# Supplementary Note: Residue-level analysis of a minibinder against a Staphylococcus nucleoside 2-deoxyribosyltransferase

The target was nucleoside 2-deoxyribosyltransferase from Staphylococcus, of which the sequence below may be a single domain.

Target sequence: MTKLIYLAGDMLSHGQQLRRAYEKSAFKRLDYEVYNPQDDKSINDKSSADQQGLAERIVTNDTSGIEQADIIVLDYLPHAQGTICELGYIQKLKREKPELKVYVHCTDMRQGTGHIPDEQDRAEFSINQYVYGVILEVTEGRGVQDFEGIRQTLENDTPFTNSILFNMKRIERELEAKGLDFIESHSIERGIEGERHELGFVDGSEISFFVGVDK

Starting binder sequence: SKYLERMLKFLKNLLERVANMSPEEAKKAMDKAYDEYLAEVGGELTKSQQRRFAVVFKVFMKPILFHLQ

Predicted structure:
């Protein structure tokens, strides 16, 4: 099953719209599905979006995206009121669904270096303390991280990477147990959910395995 | 075993390194890394271990490169 990332963050300025698009592209390259609210034409296309009930539709669509997500990546900016409201809902959801993974970064250049105070003489003052308490809870103590650190974490936990490493380990063990170390043939069948591999050996032995994108 | 754990750590780090490369760049990087790894640890491996590692590496290079497409 492909994991779904919900992108939470400001999209009211052009720079933030470009930032969300960059984030979406980065995670799509890692084979995540991504819901980015600015790409939802039912709420963000002025030429075609129905203006009646728009505010309610924004909440409905974004809340549904958050509820369906396996992963939240949130850009904290103090002026992004909608994102801060979502953070409160995410806190409630995290308590009910502990497997939800939440990552927070900050793109404010004056405050967005991912600084987390770790010294007693400097408490975190760049973030409202209640908001920071919520961030600590939903991130399981990770707090605000830099985006590249988040991206690398999610790169290492992709379904593909895990499937490859699992099968590498399994195949090496099976080769050792059967005394096999020369393959005669390797066939691959590709499908929507992954690849089926079949290895043939000179003694007539066969080993098969599946490399999937789902866990 | 120490051999298997070392091999899996090598392969995990290699996957992280090539994740944002084109297939052509990744193939070159993987081939180079494989040779460097064997130069570093090959003297500690039995011939059977080296041949099994070669099989594992060869088998999984193709799905890795396809994934980068």
């Amino acid at each position: 099953m492909t994991k779904l990332i919900y992108l939470a963050g400001d999209m009211l300025s052009h720079g933030q719209q470009l930032r969300r698009a960059y984030e979406k592209s980065a995670f799509k390259r890692l084979d995540y599905e991504v819901y980015n609210p600015q790409d939802d034409k039912s709420i963000n296309d002025k030429s075609s979006a129905d203006q009646q009930g728009l505010a309610e539709r924004i909440v409905t669509n974004d809340t549904s995206g958050i509820e369906q997500a396996d992963i939240i990546v949130l850009d904290y900016l103090p002026h992004a009121q909608g994102t801060i409201c979502e953070l409160g809902y995410i806190q409630k959801l995290k308590r009910e669904k502990p497997e939800l993974k939440v990552y927070v970064h900050c793109t404010d250049m004056r405050q967005g270096t991912g600084h987390i105070p770790d010294e007693q003489d400097r408490a975190e003052f760049s973030i409202n303390q209640y908001v920071y308490g919520v961030i600590l809870e939903v991130t399981e103590g990770r707090g605000v991280q830099d985006f590249e650190g988040i991206r690398q974490t999610l790169e290492n936990d992709t379904p593909f990477t895990n499937s490859i490493l699992f099968n590498m380990k399994r195949i090496e063990r099976e080769l050792e147990a059967k005394g096999l170390d020369f393959i005669e043939s390797h066939s691959i069948e590709r499908g929507i959910e992954g690849e089926r591999h079949e290895l043939g050996f000179v003694d007539g032995s066969e080993i098969s395995f599946f490399v999937g994108v789902d866990k | 075993s120490k051999y298997l754990e070392r091999m899996l750590k090598f392969l995990k780090n290699l996957l992280e390194r090539v994740a944002n490369m084109s297939p052509e760049e990744a193939k070159k990087a993987m081939d180079k890394a494989y040779d460097e790894y064997l130069a570093e640890v090959g003297g500690e491996l039995t011939k059977s271990q080296q041949r099994r590692f070669a099989v594992v590496f060869k088998v999984f290079m193709k799905p890795i490169l396809f994934h980068l497409q």

All structures and binding outcomes described here were computed, not measured, and any of them may be mistaken.

## 1. Lys12Glu/Asn13Glu/His67Arg

Relative to the reference, here the starting design, Lys12Glu/Asn13Glu/His67Arg was predicted to disfavor complex formation with the target strongly. The reference was retained. On binder helix 1, Lys12 had lain against target Leu165, and Glu12 still did; residue 13 had no steady target contact in either form. On helix 3, His67 had packed against target Phe160. Arg67 kept that contact and added a salt bridge to target Asp214. The one recorded loss was elsewhere, where binder Arg52 gave up its salt bridge to target Glu176. These contacts do not account for so large a drop.

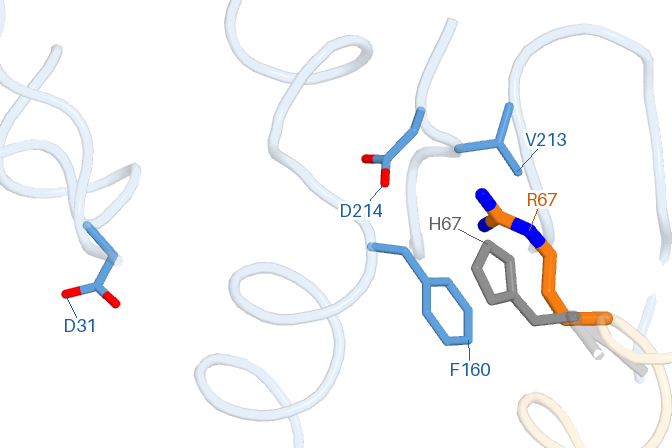
Close-up of His67Arg, with the old side chain in gray, the new one in orange and target residues Asp31, Phe160, Val213 and Asp214 in blue. These views use one predicted model apiece and draw its polar contacts as dashes; the text follows the consensus of the predictions, so the two can differ.

## 2. Leu4Glu/Leu8Ile

The candidate Leu4Glu/Leu8Ile was probably much looser than the reference, according to the prediction, and was not carried forward. Both residues are on helix 1. Leu4 had packed against target Lys169, Glu172 and Arg173, and Leu8 against Lys169. The model did not settle on a placement for the new complex, so no replacement contacts can be described. Exchanging a nonpolar Leu4 for a charged Glu, close to the acidic Glu172, may have contributed, but the two replacements were not separated.

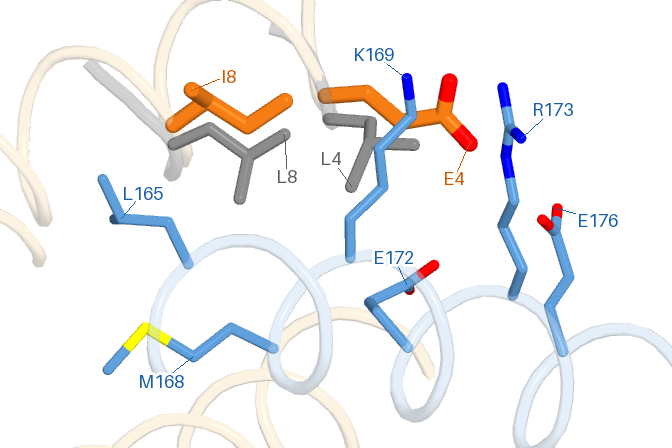
Close-up of Leu4Glu and Leu8Ile laid onto the earlier design's pose, with target residues Leu165, Met168, Lys169, Glu172, Arg173 and Glu176.

## 3. Leu15Met/Arg51Glu

With Leu15Met/Arg51Glu on the binder, predicted affinity was sharply decreased relative to the reference, which stayed in place. Leu15, on helix 1, had packed against target Ile164. Arg51, on helix 3, had packed against Asp181 in a target loop and formed a salt bridge with it. Neither new side chain could be placed reliably. A likely factor is charge: Glu51 would set an acid against Asp181 where a base had been. The share owed to Leu15Met is unknown.

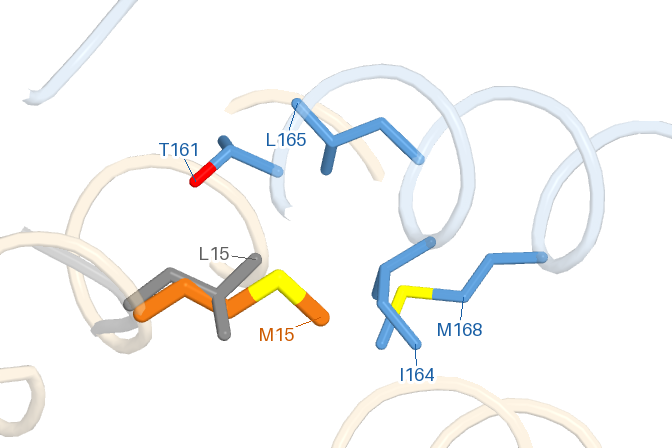
Close-up of Leu15Met laid onto the earlier design's pose, with target residues Thr161, Ile164, Leu165 and Met168.

## 4. Arg51Lys/Phe60Tyr

Versus the reference, Arg51Lys/Phe60Tyr was predicted to bind much worse, and the reference was unchanged. Arg51 had made the salt bridge to target Asp181, and a Lys there would keep the positive charge. Phe60, on helix 3, had packed against target Ile164, Asn167, Met168, Ile171 and Phe209. The model gave no dependable arrangement for either new residue. The added hydroxyl of Tyr60 may have been poorly suited to these largely nonpolar surroundings, although Arg51Lys could also have played a part.

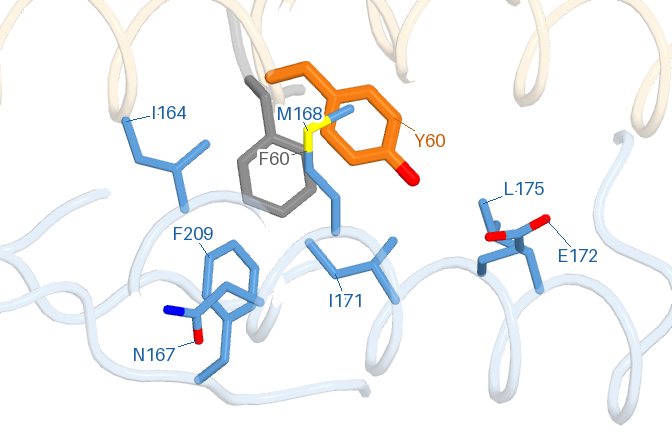
Close-up of Phe60Tyr, with target residues Ile164, Asn167, Met168, Ile171, Glu172, Leu175 and Phe209.

## 5. Arg52Lys/Pro63Lys

Relative to the reference, Arg52Lys/Pro63Lys seemed, in the prediction, to disfavor complex formation with the target by a wide margin. It was set aside. Arg52 had formed salt bridges with target Glu172 and Glu176 and packed against Leu175, Glu176 and Asp181. Pro63, further along helix 3, had packed against target Ile164 and His197. No trustworthy pose was obtained for the pair. Lys52 would preserve the charge, so the charged, flexible Lys63 beside nonpolar Ile164 is a possible cause, though an unisolated one.

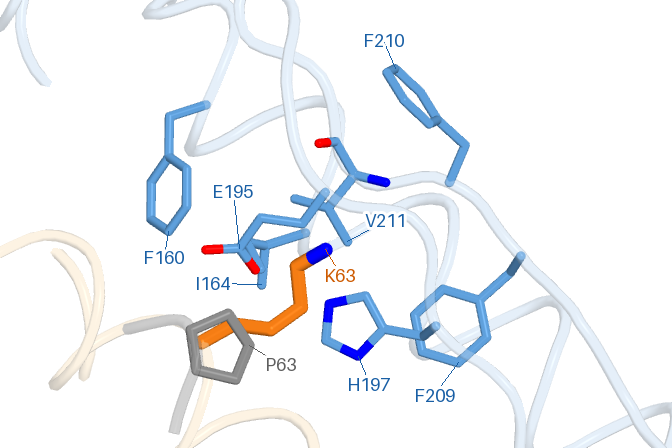
Close-up of Pro63Lys laid onto the earlier design's pose, with target residues Phe160, Ile164, Glu195, His197, Phe209, Phe210 and Val211.

## 6. Leu15Ala/Phe60Lys

The candidate Leu15Ala/Phe60Lys was probably far looser than the reference, by the same prediction, and the reference stood. Leu15 had packed against target Ile164, and Phe60 had covered Ile164, Asn167, Met168, Ile171 and Phe209. The modelled complex was too uncertain to show what took their place. Together the replacements removed nonpolar bulk and introduced a charge near a mostly nonpolar surface, which plausibly weakened packing. How the loss divides between the two positions cannot be told.

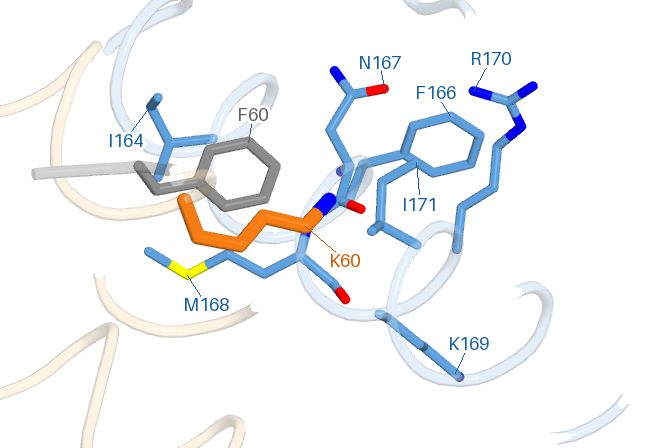
Close-up of Phe60Lys laid onto the earlier design's pose, with target residues Ile164, Phe166, Asn167, Met168, Lys169, Arg170 and Ile171.

## 7. Glu16His/Ile64Val

With Glu16His/Ile64Val on the binder, predicted affinity was increased relative to the reference, and this candidate became the new reference. Glu16, on helix 1, had only grazed target Glu155 and Asn156, whereas His16 packed against Glu155 and hydrogen-bonded to it. On helix 3, Val64 kept a light touch on target Phe160 but lost the one on Ile164. Elsewhere, Val59 gained Met168 and Lys62 gained His186, while Arg52 lost its salt bridge to Glu176 and Phe60 lost Asn167 and Ile171. Removing an acid that faced Glu155 may have helped, though Ile64Val was not tested apart from it.

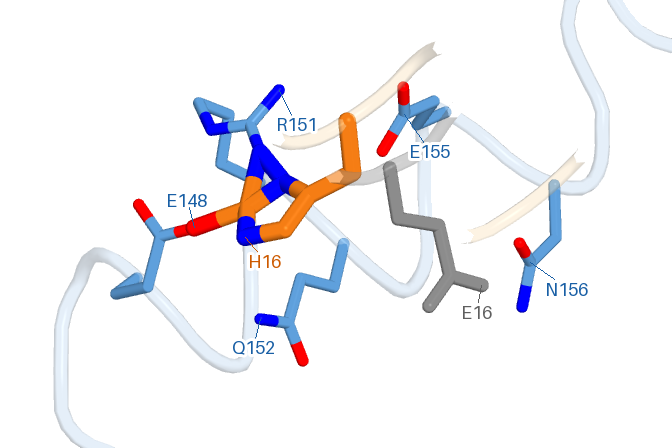
Close-up of Glu16His, with target residues Glu148, Arg151, Gln152, Glu155 and Asn156.

## 8. Tyr3Asn/Leu8Trp/Val56Glu

Versus the reference, Tyr3Asn/Leu8Trp/Val56Glu was predicted to bind much worse, and it was not adopted. Tyr3 had packed against target Glu172 and Leu8 against Lys169, both from helix 1. Val56, on helix 3, had packed against Met168 and Glu172. None of the three new side chains had a reliable position. Glu56 would bring a negative charge toward Glu172, a plausible source of repulsion, but the trial changed two other contact residues as well.

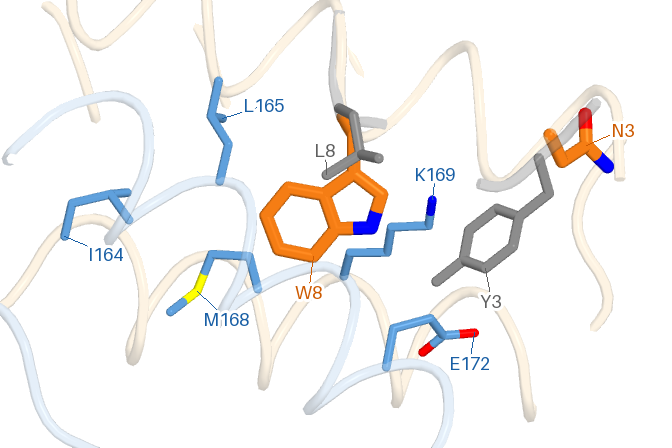
Close-up of Tyr3Asn and Leu8Trp laid onto the earlier design's pose, with target residues Ile164, Leu165, Met168, Lys169 and Glu172.

## 9. Leu15Tyr/Lys32Glu

Relative to the reference, Leu15Tyr/Lys32Glu was predicted to disfavor complex formation with the target strongly, so the reference did not change. Leu15 had made only light contact with target Phe160, Thr161, Ile164 and Leu165; Tyr15 packed more firmly against Phe160 and Thr161. Residue 32, on helix 2, had no steady target contact before or after. Leu8 gained Leu165 and Val64 gained firmer packing on Phe160, while Lys62 lost Ile188. The contacts leave the large drop unexplained.

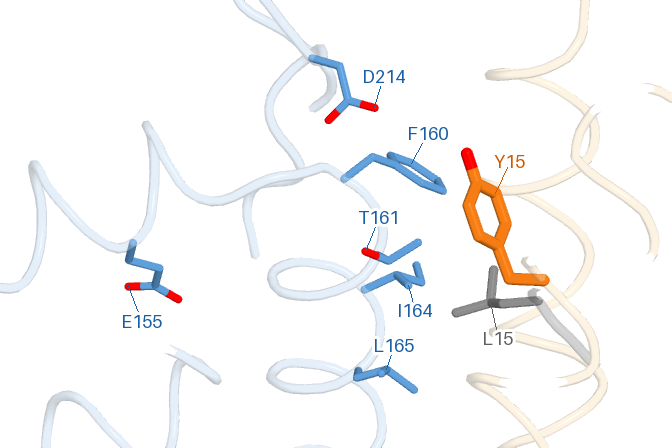
Close-up of Leu15Tyr, with target residues Glu155, Phe160, Thr161, Ile164, Leu165 and Asp214.

## 10. Leu11Ile/Arg51Met/Lys62Gln

The candidate Leu11Ile/Arg51Met/Lys62Gln was probably much looser than the reference, as predicted, and was dropped. Leu11, on helix 1, had packed against target Met168, and Ile11 added Leu165. Met51 still packed against Asp181 but lost the salt bridge. Lys62 had packed against target His186 and Ile188, and Gln62 held no steady contact. The binder also shifted on the target: Phe60 regained Asn167 and Ile171, and Val59 lost Met168. An uncharged Met51 cannot pair with Asp181, which may explain part of the result.

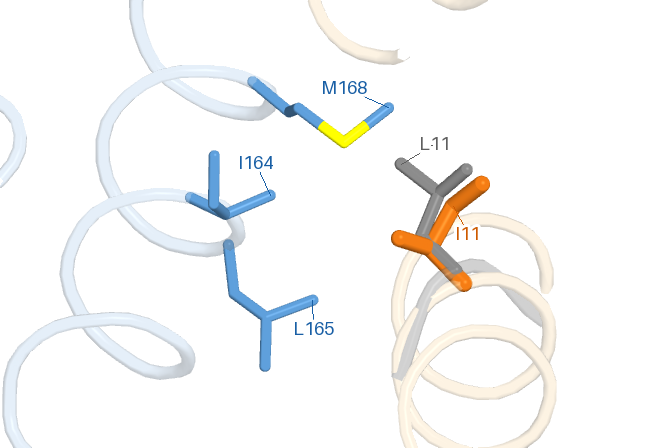
Close-up of Leu11Ile, with the old binder laid onto the new pose and target residues Ile164, Leu165 and Met168.

## 11. Leu15Ile/Val56Asp

With Leu15Ile/Val56Asp on the binder, predicted affinity was greatly decreased relative to the reference, which was kept. Leu15 had touched target Phe160, Thr161, Ile164 and Leu165 lightly, and Val56 had packed against Met168 and Glu172. The model offered no firm view of the altered interface. As with Glu56 earlier, Asp56 would place an acid near Glu172 and give up a nonpolar side chain beside Met168. That is a reasonable suspicion rather than an isolated effect.

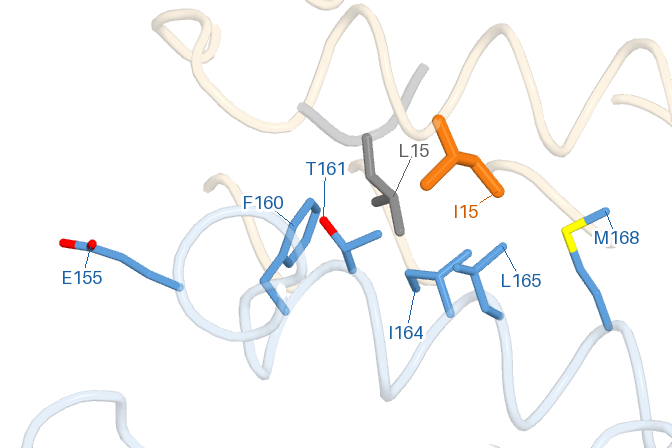
Close-up of Leu15Ile, with target residues Glu155, Phe160, Thr161, Ile164, Leu165 and Met168.

## 12. Lys12Arg/Ala19Met/Phe60Tyr

Versus the reference, Lys12Arg/Ala19Met/Phe60Tyr was predicted to bind much worse, and no change was carried over. In the reference, Lys12 hydrogen-bonded to target Asn156 and packed against Asn156 and Leu165. Ala19, also on helix 1, had no steady target contact, and Phe60 packed against Ile164 and Met168. The new contacts could not be resolved. Lys12Arg conserves charge, so the polar hydroxyl of Tyr60 beside Ile164 and Met168 is again a candidate cause, though not a proven one.

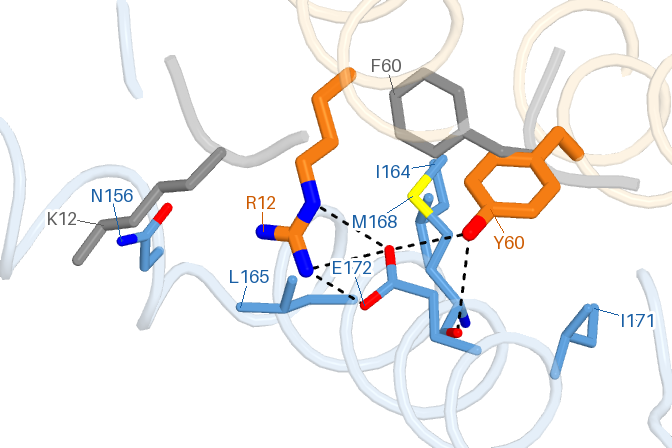
Close-up of Lys12Arg and Phe60Tyr, with target residues Asn156, Ile164, Leu165, Met168, Ile171 and Glu172.

## 13. Leu15Tyr/Arg52Leu/Phe60Leu

Relative to the reference, Leu15Tyr/Arg52Leu/Phe60Leu seemed, in the prediction, to disfavor complex formation with the target heavily. It was rejected. Arg52 had paired with target Glu172 and packed against Glu172, Leu175, Glu176 and Asp181. Phe60 had packed against Ile164 and Met168, and Leu15 had made light contacts around Phe160. No confident picture of the new interface emerged. Leu52 would leave this acidic patch without its positive partner, a likely penalty, but the other two replacements may have added to it.

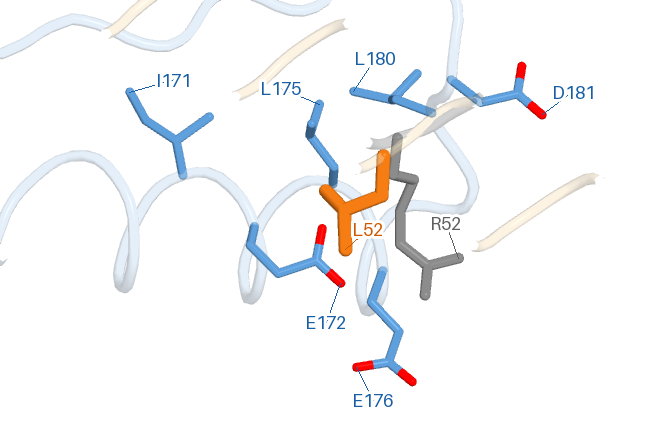
Close-up of Arg52Leu laid onto the earlier design's pose, with target residues Ile171, Glu172, Leu175, Glu176, Leu180 and Asp181.

## 14. Asn13Glu/Pro63Ala/His67Arg

The candidate Asn13Glu/Pro63Ala/His67Arg was probably tighter than the reference, according to the prediction, and replaced it. Residue 13 again had no steady target contact. Pro63 had packed against target Ile164 and His197, while the smaller Ala63 only brushed Phe160, Ile164, His197 and Val211. His67 had packed against Phe160 and hydrogen-bonded to Asp31. Arg67 kept Phe160 and bonded instead to the backbone of Gly212, and Leu15 gained packing on Phe160. The longer, charged Arg67 may have suited this edge, but its separate effect is unknown.

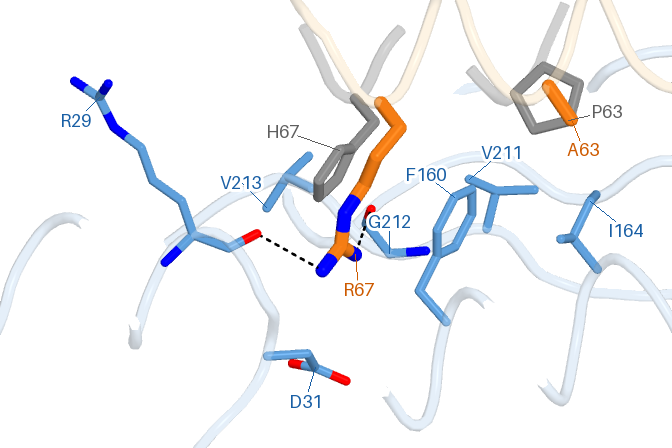
Close-up of Pro63Ala and His67Arg, with target residues Arg29, Asp31, Phe160, Ile164, Val211, Gly212 and Val213.

## 15. Leu11Phe/Val41Asn/Lys47Pro

With Leu11Phe/Val41Asn/Lys47Pro on the binder, predicted affinity was about matched to the reference, and the reference was left as it was. Phe11 packed against target Met168, just as Leu11 had. Position 41, on helix 2, and position 47, on helix 3, had no steady target contact in either version. The even result is consistent with one nonpolar side chain standing in for another at Met168.

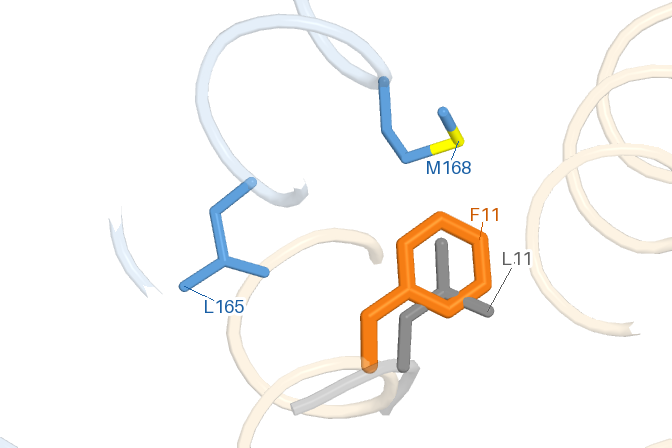
Close-up of Leu11Phe, with target residues Leu165 and Met168.

## 16. Leu11Phe/Lys12Glu/Leu15Tyr

Versus the reference, Leu11Phe/Lys12Glu/Leu15Tyr was predicted to bind better, and it became the new reference. Phe11 again packed against target Met168. Lys12 had packed against Asn156, Thr161 and Leu165, whereas Glu12 retained only Leu165. Tyr15 packed against Phe160 and Thr161, as Leu15 had. His16 lost its hydrogen bond to Glu155. With fewer contacts listed than before, the contacts do not explain the gain, and none of the three replacements can be singled out.

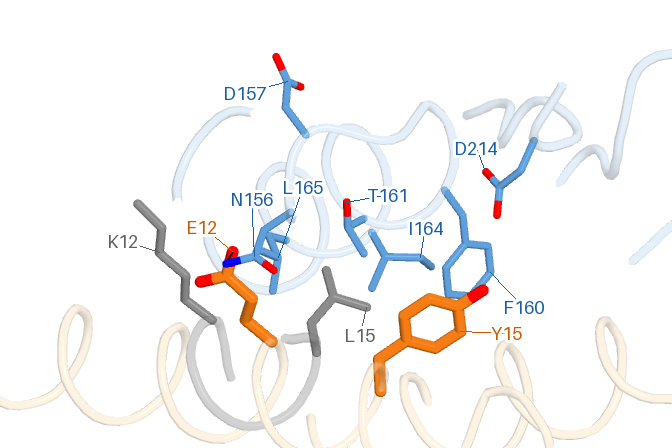
Close-up of Lys12Glu and Leu15Tyr, with target residues Asn156, Asp157, Phe160, Thr161, Ile164, Leu165 and Asp214.

## 17. Met7Lys/Val55Phe/Arg67Trp

Relative to the reference, Met7Lys/Val55Phe/Arg67Trp was predicted to disfavor complex formation with the target strongly, and the reference was retained. Lys7 kept Met7's packing on target Glu172 and added a salt bridge. Val55 had packed against Leu175, Asp181 and Phe182; Phe55 met only Ile183. Arg67 had packed against Phe160 and Glu195, with a salt bridge to Glu195 and a hydrogen bond to the Gly212 backbone. Trp67 packed against Phe160 and Lys215 instead. The pose shifted: Tyr3 lost both its packing and its hydrogen bond at Glu172, Leu8 exchanged Leu165 for Glu172, Tyr15 gained Leu165, and Ser48 gained a hydrogen bond to Asp181. Trp67 cannot replace the charge pairing with Glu195, which may be part of the cause.

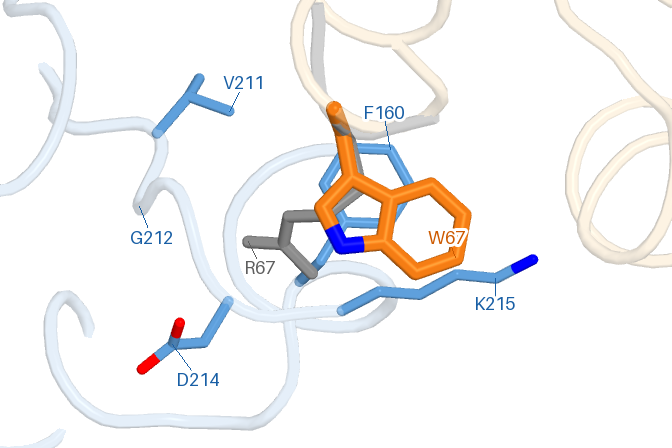
Close-up of Arg67Trp, with the old binder laid onto the new pose and target residues Phe160, Val211, Gly212, Asp214 and Lys215.

## Final design and what the target favors

The best design overall was the candidate from trial 16, predicted to bind far better than the starting design. It combined Leu11Phe, Lys12Glu, Asn13Glu, Leu15Tyr, Glu16His, Pro63Ala, Ile64Val and His67Arg.

Final binder sequence: SKYLERMLKFFEELYHRVANMSPEEAKKAMDKAYDEYLAEVGGELTKSQQRRFAVVFKVFMKAVLFRLQ

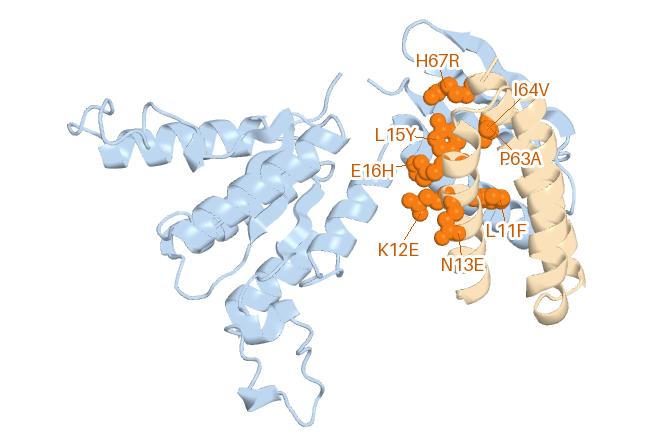
The whole final complex, with the target in pale blue, the binder in pale orange and the side chains that differ from the start as orange spheres.

The predictions favor a binder that lays helices 1 and 3 across the target's helical surface and the neighboring strands and loops. The nonpolar core of the modelled interface is formed by binder Leu8, Phe11, Val56, Val59 and Phe60 around target Ile164, Leu165 and Met168. Position 60 seems to want Phe: Tyr, Lys and Leu all accompanied large predicted losses, though never alone. Position 56 is best kept nonpolar, since both acids tried there, near Glu172, fared badly in combination. Position 11 tolerated Leu or Phe.

Around this core, charge matters. Arg51 faces Asp181, and Arg52 faces Glu172 and Glu176. Every replacement tried at either position, including Lys, came with a large predicted loss, so keeping Arg is the cautious choice, and an acid or an uncharged side chain has little to recommend it. Tyr3 adds packing and a hydrogen bond at Glu172. At the far end of helix 3, Arg67 in the final model reaches Phe160, Glu195 and the Gly212 backbone; Trp there coincided with a marked decline.

Some lessons depend on context. Tyr15 and Glu12 each appeared in both failed and improved combinations, as did Arg67, so none is reliably favorable by itself. His16 and Ala63 arrived in improved combinations, but their individual contributions remain untested.